The target is zebrafish leucine-rich repeat-containing protein 39 (lrrc39): MTGVTVCCGTVNSIKALWETRIKKTKDDLKKEKEQKDRRAVGRLTGAWEDRIILAKLKEKIVTEEGRVILRIEKEEWKTLPPALVQLSQIQEWQLHRIGLQRIPRFISSFQSLIVLDLSRNSVTEIPKEIGKLTRLRELLLSYNRVSYVPEELGCCENLEKLELAMNRDLDELPTQLSNLKKLSHLDLSMNQFTTIPDCVVNLPSLEWLDMGSNILETLPDNIHRMEKLHTLWLPRNELEYLPDNISRMKSLDTLVLSKNKLRDIPPLMEGMSNLRFVNFRDNPLTYDVTLPDLNEDVEEEENDREMFGREFMNFYIQEARKRGSQNFTSVLNVMLEGVSETA

The starting binder is a 123-residue nanobody: EVQVVESGGGLVQPGGSLRLSCAASGFTFSRYNYAMAWYRQAPGNQHERVAIITSGGSTNYPDSVKGRFTISRDNAKNTGYLQMNSLKSEDTAVYYCAARYWGEGYRPEYDYWGQGTQVTVSS

The site lies in target loops and includes acidic D169, D171, E172, E217 and E238, basic R145, R168 and R236, polar S147 and Q192, and nonpolar M166, M190 and I215. Numbering is sequential along each chain rather than by an antibody scheme, and residues belong to the binder unless assigned to the target. Every structure and every verdict on binding here comes from computation, not experiment.

## Candidate 1

The starting nanobody has no reliable position on the target, and so no contacts to read. What happens with R31S and N33S in CDR1 and N60R in CDR2?

Result: The candidate scores as poorly as the start, which remains the incumbent. Its placement is still uncertain.

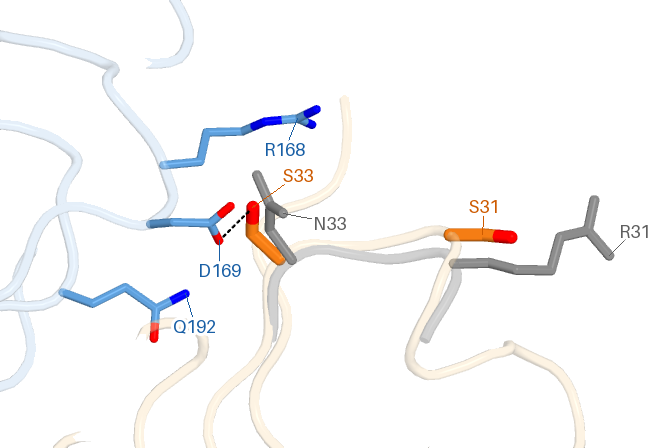
N33S and R31S with target R168, D169 and Q192, showing old side chains in gray, new ones in orange and target residues in blue. Only one of the repeated predictions is pictured each time, with dashes for its possible hydrogen bonds; a bond that most other predictions lack is treated as absent in the text.

## Candidate 2

T54 and S55 are small, polar CDR2 residues without dependable partners. What comes of enlarging them through T54Y and S55L?

Result: The prediction is just as poor, and the swaps are dropped. The bulkier, more hydrophobic side chains bring no settled pose.

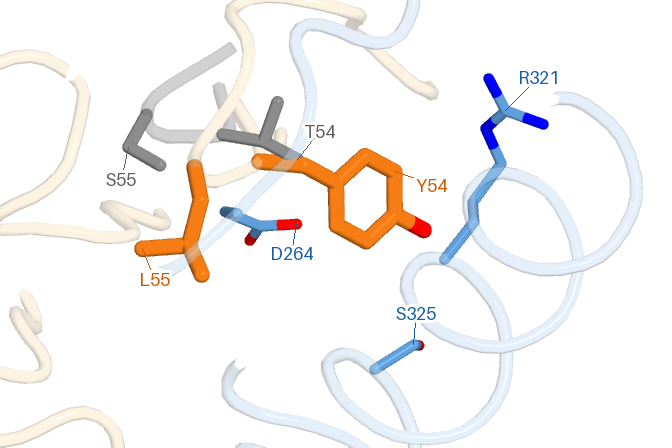
T54Y and S55L with target D264, R321 and S325, the old binder laid onto the new pose.

## Candidate 3

Neither N33 in CDR1 nor Y101 in CDR3 has a defined contact. How do N33S and Y101P fare together?

Result: The candidate scores no better than the start, yet becomes the incumbent, so both swaps carry forward. Its pose is too uncertain to interpret.

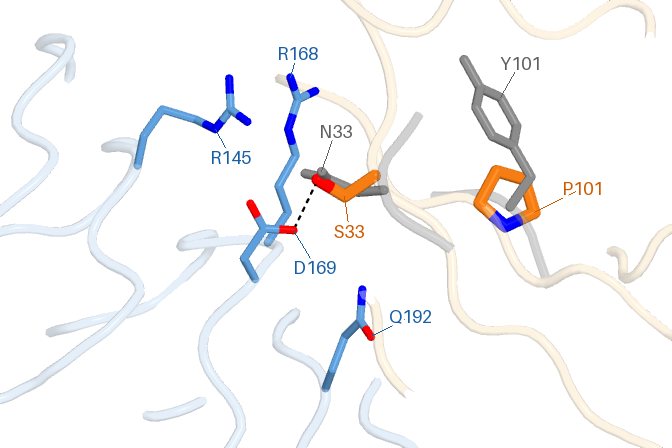
N33S and Y101P with target R145, R168, D169 and Q192.

## Candidate 4

G56 in CDR2 has no side chain and no established partner. What does G56S do?

Result: The swap is predicted to boost binding and is kept. The nanobody now takes a defined pose, with S56 hydrogen-bonding to target D171. A hydroxyl suits that carboxylate, and serine may also make the loop less flexible.

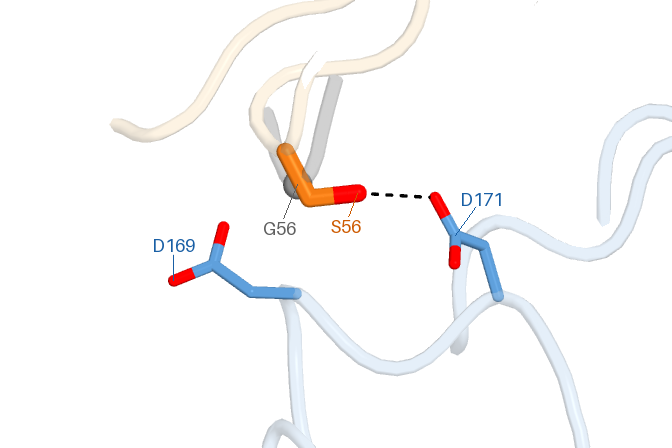
G56S with target D169 and D171.

## Candidate 5

A35 in CDR1 grazes target Q192 and I215, S56 hydrogen-bonds to target D171, and P101 has no lasting contact. What if A35T accompanies the reversions S56G and P101Y?

Result: This scores far below the incumbent and is discarded. The defined pose is lost. Branched threonine may crowd the interface, or the missing hydroxyl at 56 may matter, but this comparison cannot separate the swaps.

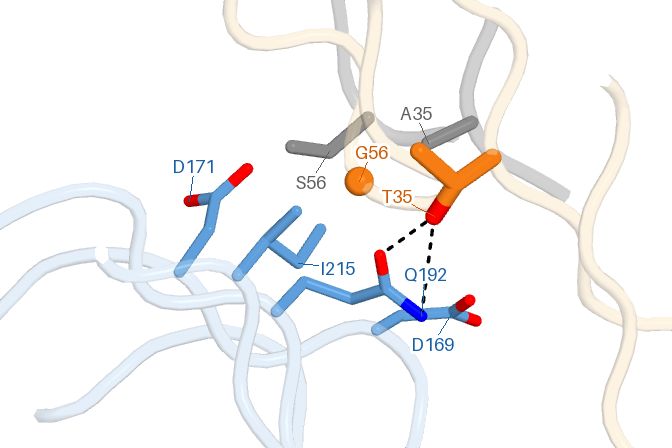
A35T and S56G with target D169, D171, Q192 and I215.

## Candidate 6

G103 in CDR3 brushes target M166 and R168, while S56 bonds to target D171 and P101 lacks a partner. How does G103D do alongside S56G and P101Y?

Result: The set is predicted to be harmless but no real help, and the incumbent stays. D103 makes the same faint contacts, and Y101 makes no steady ones. G56 skims target D169, D171 and Q192, while S58 settles against target D171. Since the reversions are tolerated here, A35T looks the likelier problem in candidate 5, unless D103 compensates for them.

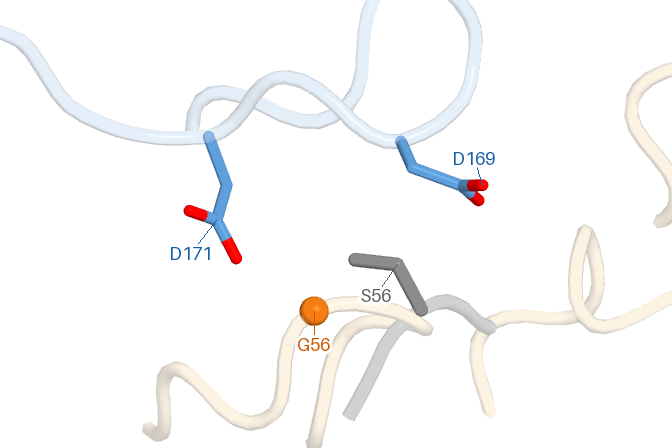
S56G with target D169 and D171.

## Candidate 7

In CDR2, S56 and S58 both hydrogen-bond to target D171, whereas P101 in CDR3 holds nothing. What follows from S58K with S56G and P101Y?

Result: The candidate scores slightly above the incumbent and replaces it. K58 lies against target D171 and E172, forming a salt bridge with the latter. G56 only grazes target D171, and Y101 has no steady partner. Elsewhere, the G103 backbone bonds to target R168, and D111 no longer sits near the like charge of target E238. Lysine plausibly suits the acidic patch, though it is not tested alone.

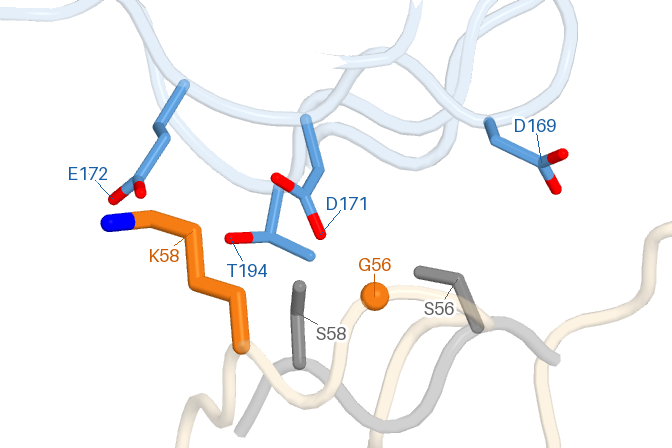
S58K and S56G with target D169, D171, E172 and T194.

## Candidate 8

R31 and Y32 in CDR1 make no lasting contact, and G56 just reaches target D171. What is the effect of R31S, Y32G and G56K?

Result: Together they are expected to help greatly, and all are kept. K56 rests against target D169 and D171, forms a salt bridge with the latter, and hydrogen-bonds to the backbone of target S147. S31 and G32 have no steady partners. Y110 gains contact with target E238, while R100 loses its salt bridge there and G103 loses its bond to target R168. A further positive charge among the acids is an appealing explanation, but the CDR1 swaps may contribute by reshaping their loop.

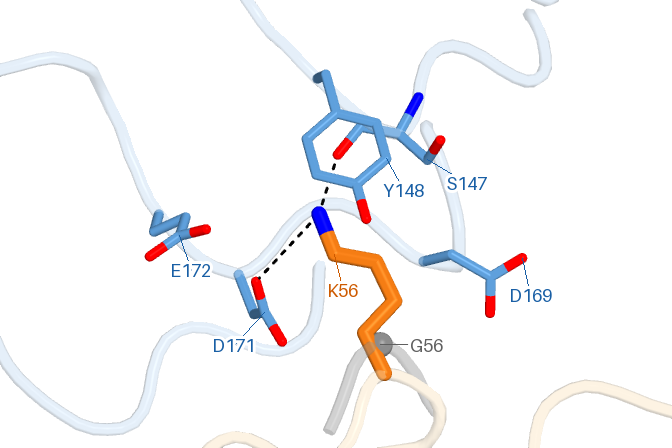
G56K with target S147, Y148, D169, D171 and E172.

## Candidate 9

K56 engages target S147, D169 and D171, and K58 now lies along target D171, bonding to its backbone. How do K56R and K58S compare?

Result: The pair is predicted to be harmful, with some doubt, and the lysines stay. R56 keeps the same partners and adds a salt bridge to target E172, while S58 hydrogen-bonds to target D171. These contacts do not readily explain a decline, though losing the charge and length of K58 might.

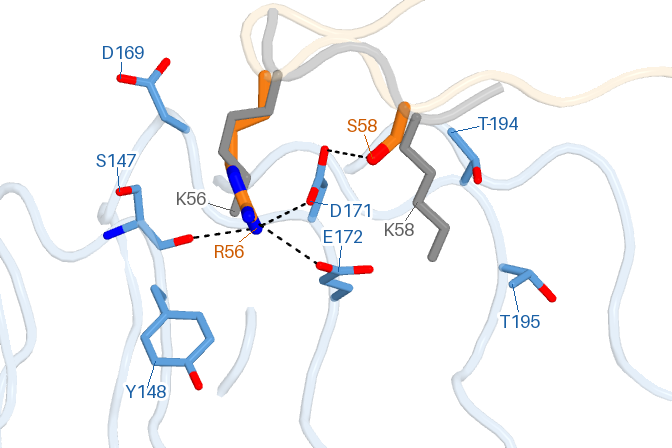
K56R and K58S with target S147, Y148, D169, D171, E172, T194 and T195.

## Candidate 10

G105 in CDR3 makes glancing contact with target M166. Does G105Y change anything?

Result: It scores about level with the incumbent and is not adopted. Y105 likewise only grazes target M166. Elsewhere, R100 regains its salt bridge to target E238 as Y110 eases away, and Y106 bonds to target R120. The new ring seems to find little surface to cover.

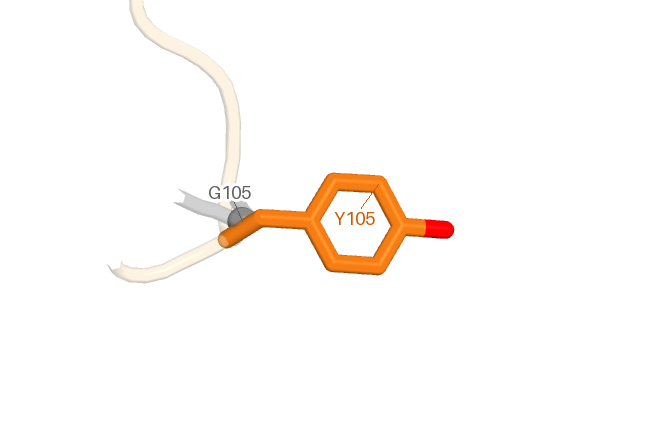
G105Y, with no target residue close enough to be drawn.

## Candidate 11

S55 in CDR2 hydrogen-bonds to target D169 and Q192. Y106 in CDR3 sits against target M190, S213 and R236, hydrogen-bonding to the latter two. What do S55D and Y106F do?

Result: They are predicted to diminish binding sharply and are rejected. No reliable pose remains. D55 would bring a negative charge beside target D169, and F106 lacks tyrosine's hydrogen-bonding hydroxyl. Either or both could be responsible.

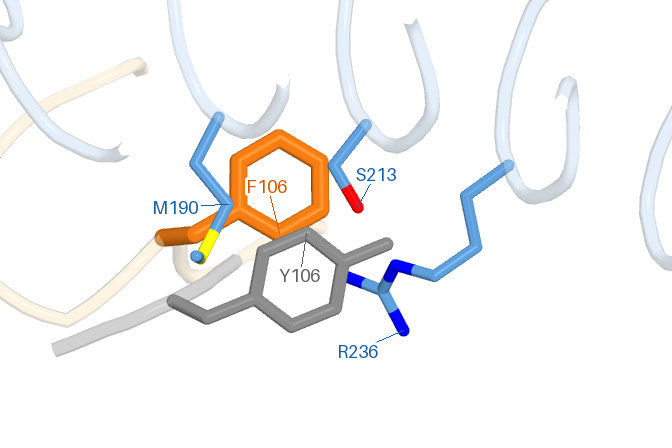
Y106F with target M190, S213 and R236.

## Candidate 12

S31 and G32 have no regular partners, while K58 holds target D171. What happens on restoring the starting residues with S31R, G32Y and K58S?

Result: The swaps are expected to hurt, so the incumbent stands. The pose shifts. S58 bonds to target D171, and R31 and Y32 make no steady contact. Target E238 loses packing from R49 and Y110 and has the like-charged D111 nearby again, although its salt bridge with R100 returns. K58S also features in candidate 9, which suggests, without proving, that this lysine matters.

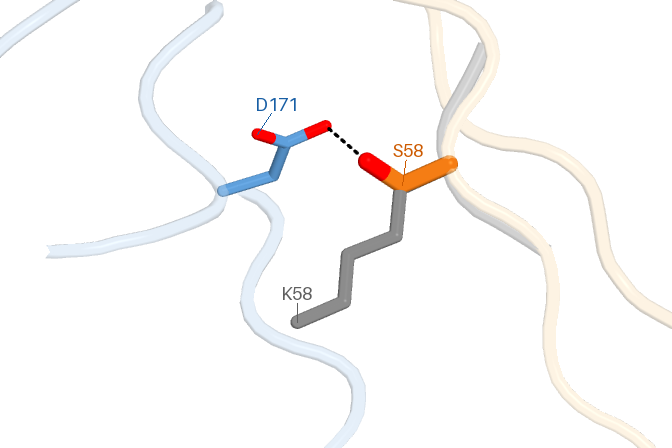
K58S with target D171, the old binder laid onto the new pose.

## Candidate 13

Framework residue P62 lightly touches target E217. What does P62K bring?

Result: Predicted binding is essentially unchanged, and proline stays. K62 forms salt bridges with target E217 and E240, but amid other rearrangements S33 loses its bond to target D169 and W102 its packing against target R168. Gains and losses may cancel.

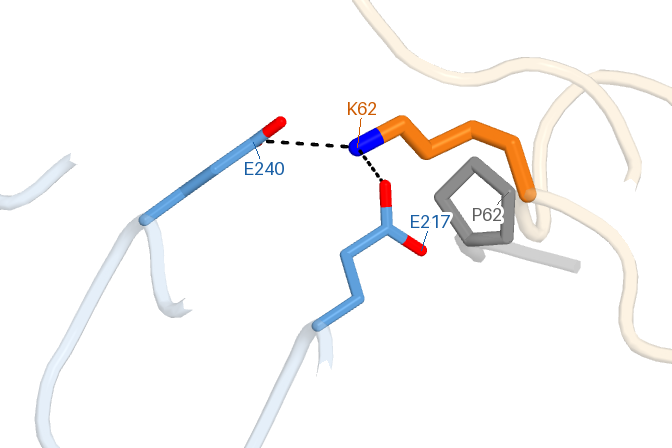
P62K with target E217 and E240.

## Candidate 14

In CDR3, G105 brushes target M166 and R107 has no stable contact. How does G105Y fare when paired with R107Y?

Result: The pair scores slightly above the incumbent and is kept. Neither tyrosine holds the target steadily, and Y110 loses its hydrogen bond to target E238, so contacts do not explain the gain. Because G105Y alone is neutral, R107Y probably makes the difference, by itself or together with Y105.

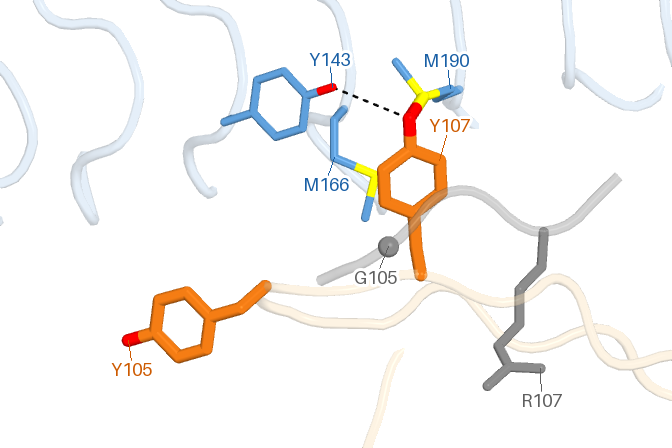
R107Y and G105Y with target Y143, M166 and M190, the old binder laid onto the new pose.

## What does this target want?

Candidate 14 is the overall best, carrying R31S, Y32G, N33S, G56K, S58K, G105Y and R107Y. It scores far above the start, with moderate confidence in its modelled interface.

Its sequence is: EVQVVESGGGLVQPGGSLRLSCAASGFTFSSGSYAMAWYRQAPGNQHERVAIITSKGKTNYPDSVKGRFTISRDNAKNTGYLQMNSLKSEDTAVYYCAARYWGEYYYPEYDYWGQGTQVTVSS

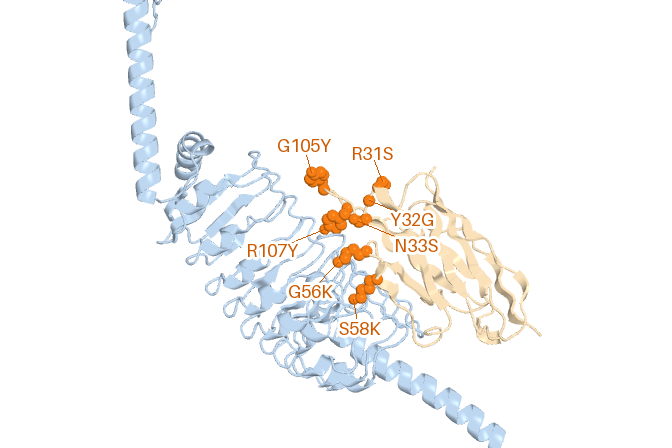
The final complex, with the target pale blue, the binder pale orange and side chains that differ from the start as orange spheres.

The predictions favor a CDR2 that offers positive charge and hydrogen-bond donors to target D169 and D171: lysines at 56 and 58, beside the small hydroxyl-bearing T54 and S55. From CDR1, S33 bonds to target R168 and D169.

The rest of the modelled interface relies largely on residues never swapped, so their importance is inferred from contacts. Hydrophobic I52 and aromatic W102 cover target I215. R49, R100 and Y39 meet target E238, with R49 also reaching target E217, while acidic E104 and E109 pair with target R145 and R236 respectively.

The predictions argue against combining an acid at 55 with phenylalanine at 106, and more tentatively against threonine at 35 or a return to serine at 58, none of which is tested alone. Extra salt bridges are not automatically rewarded, as K62 shows. Added positive charge appears most favored where CDR2 meets the acidic patch around target D171.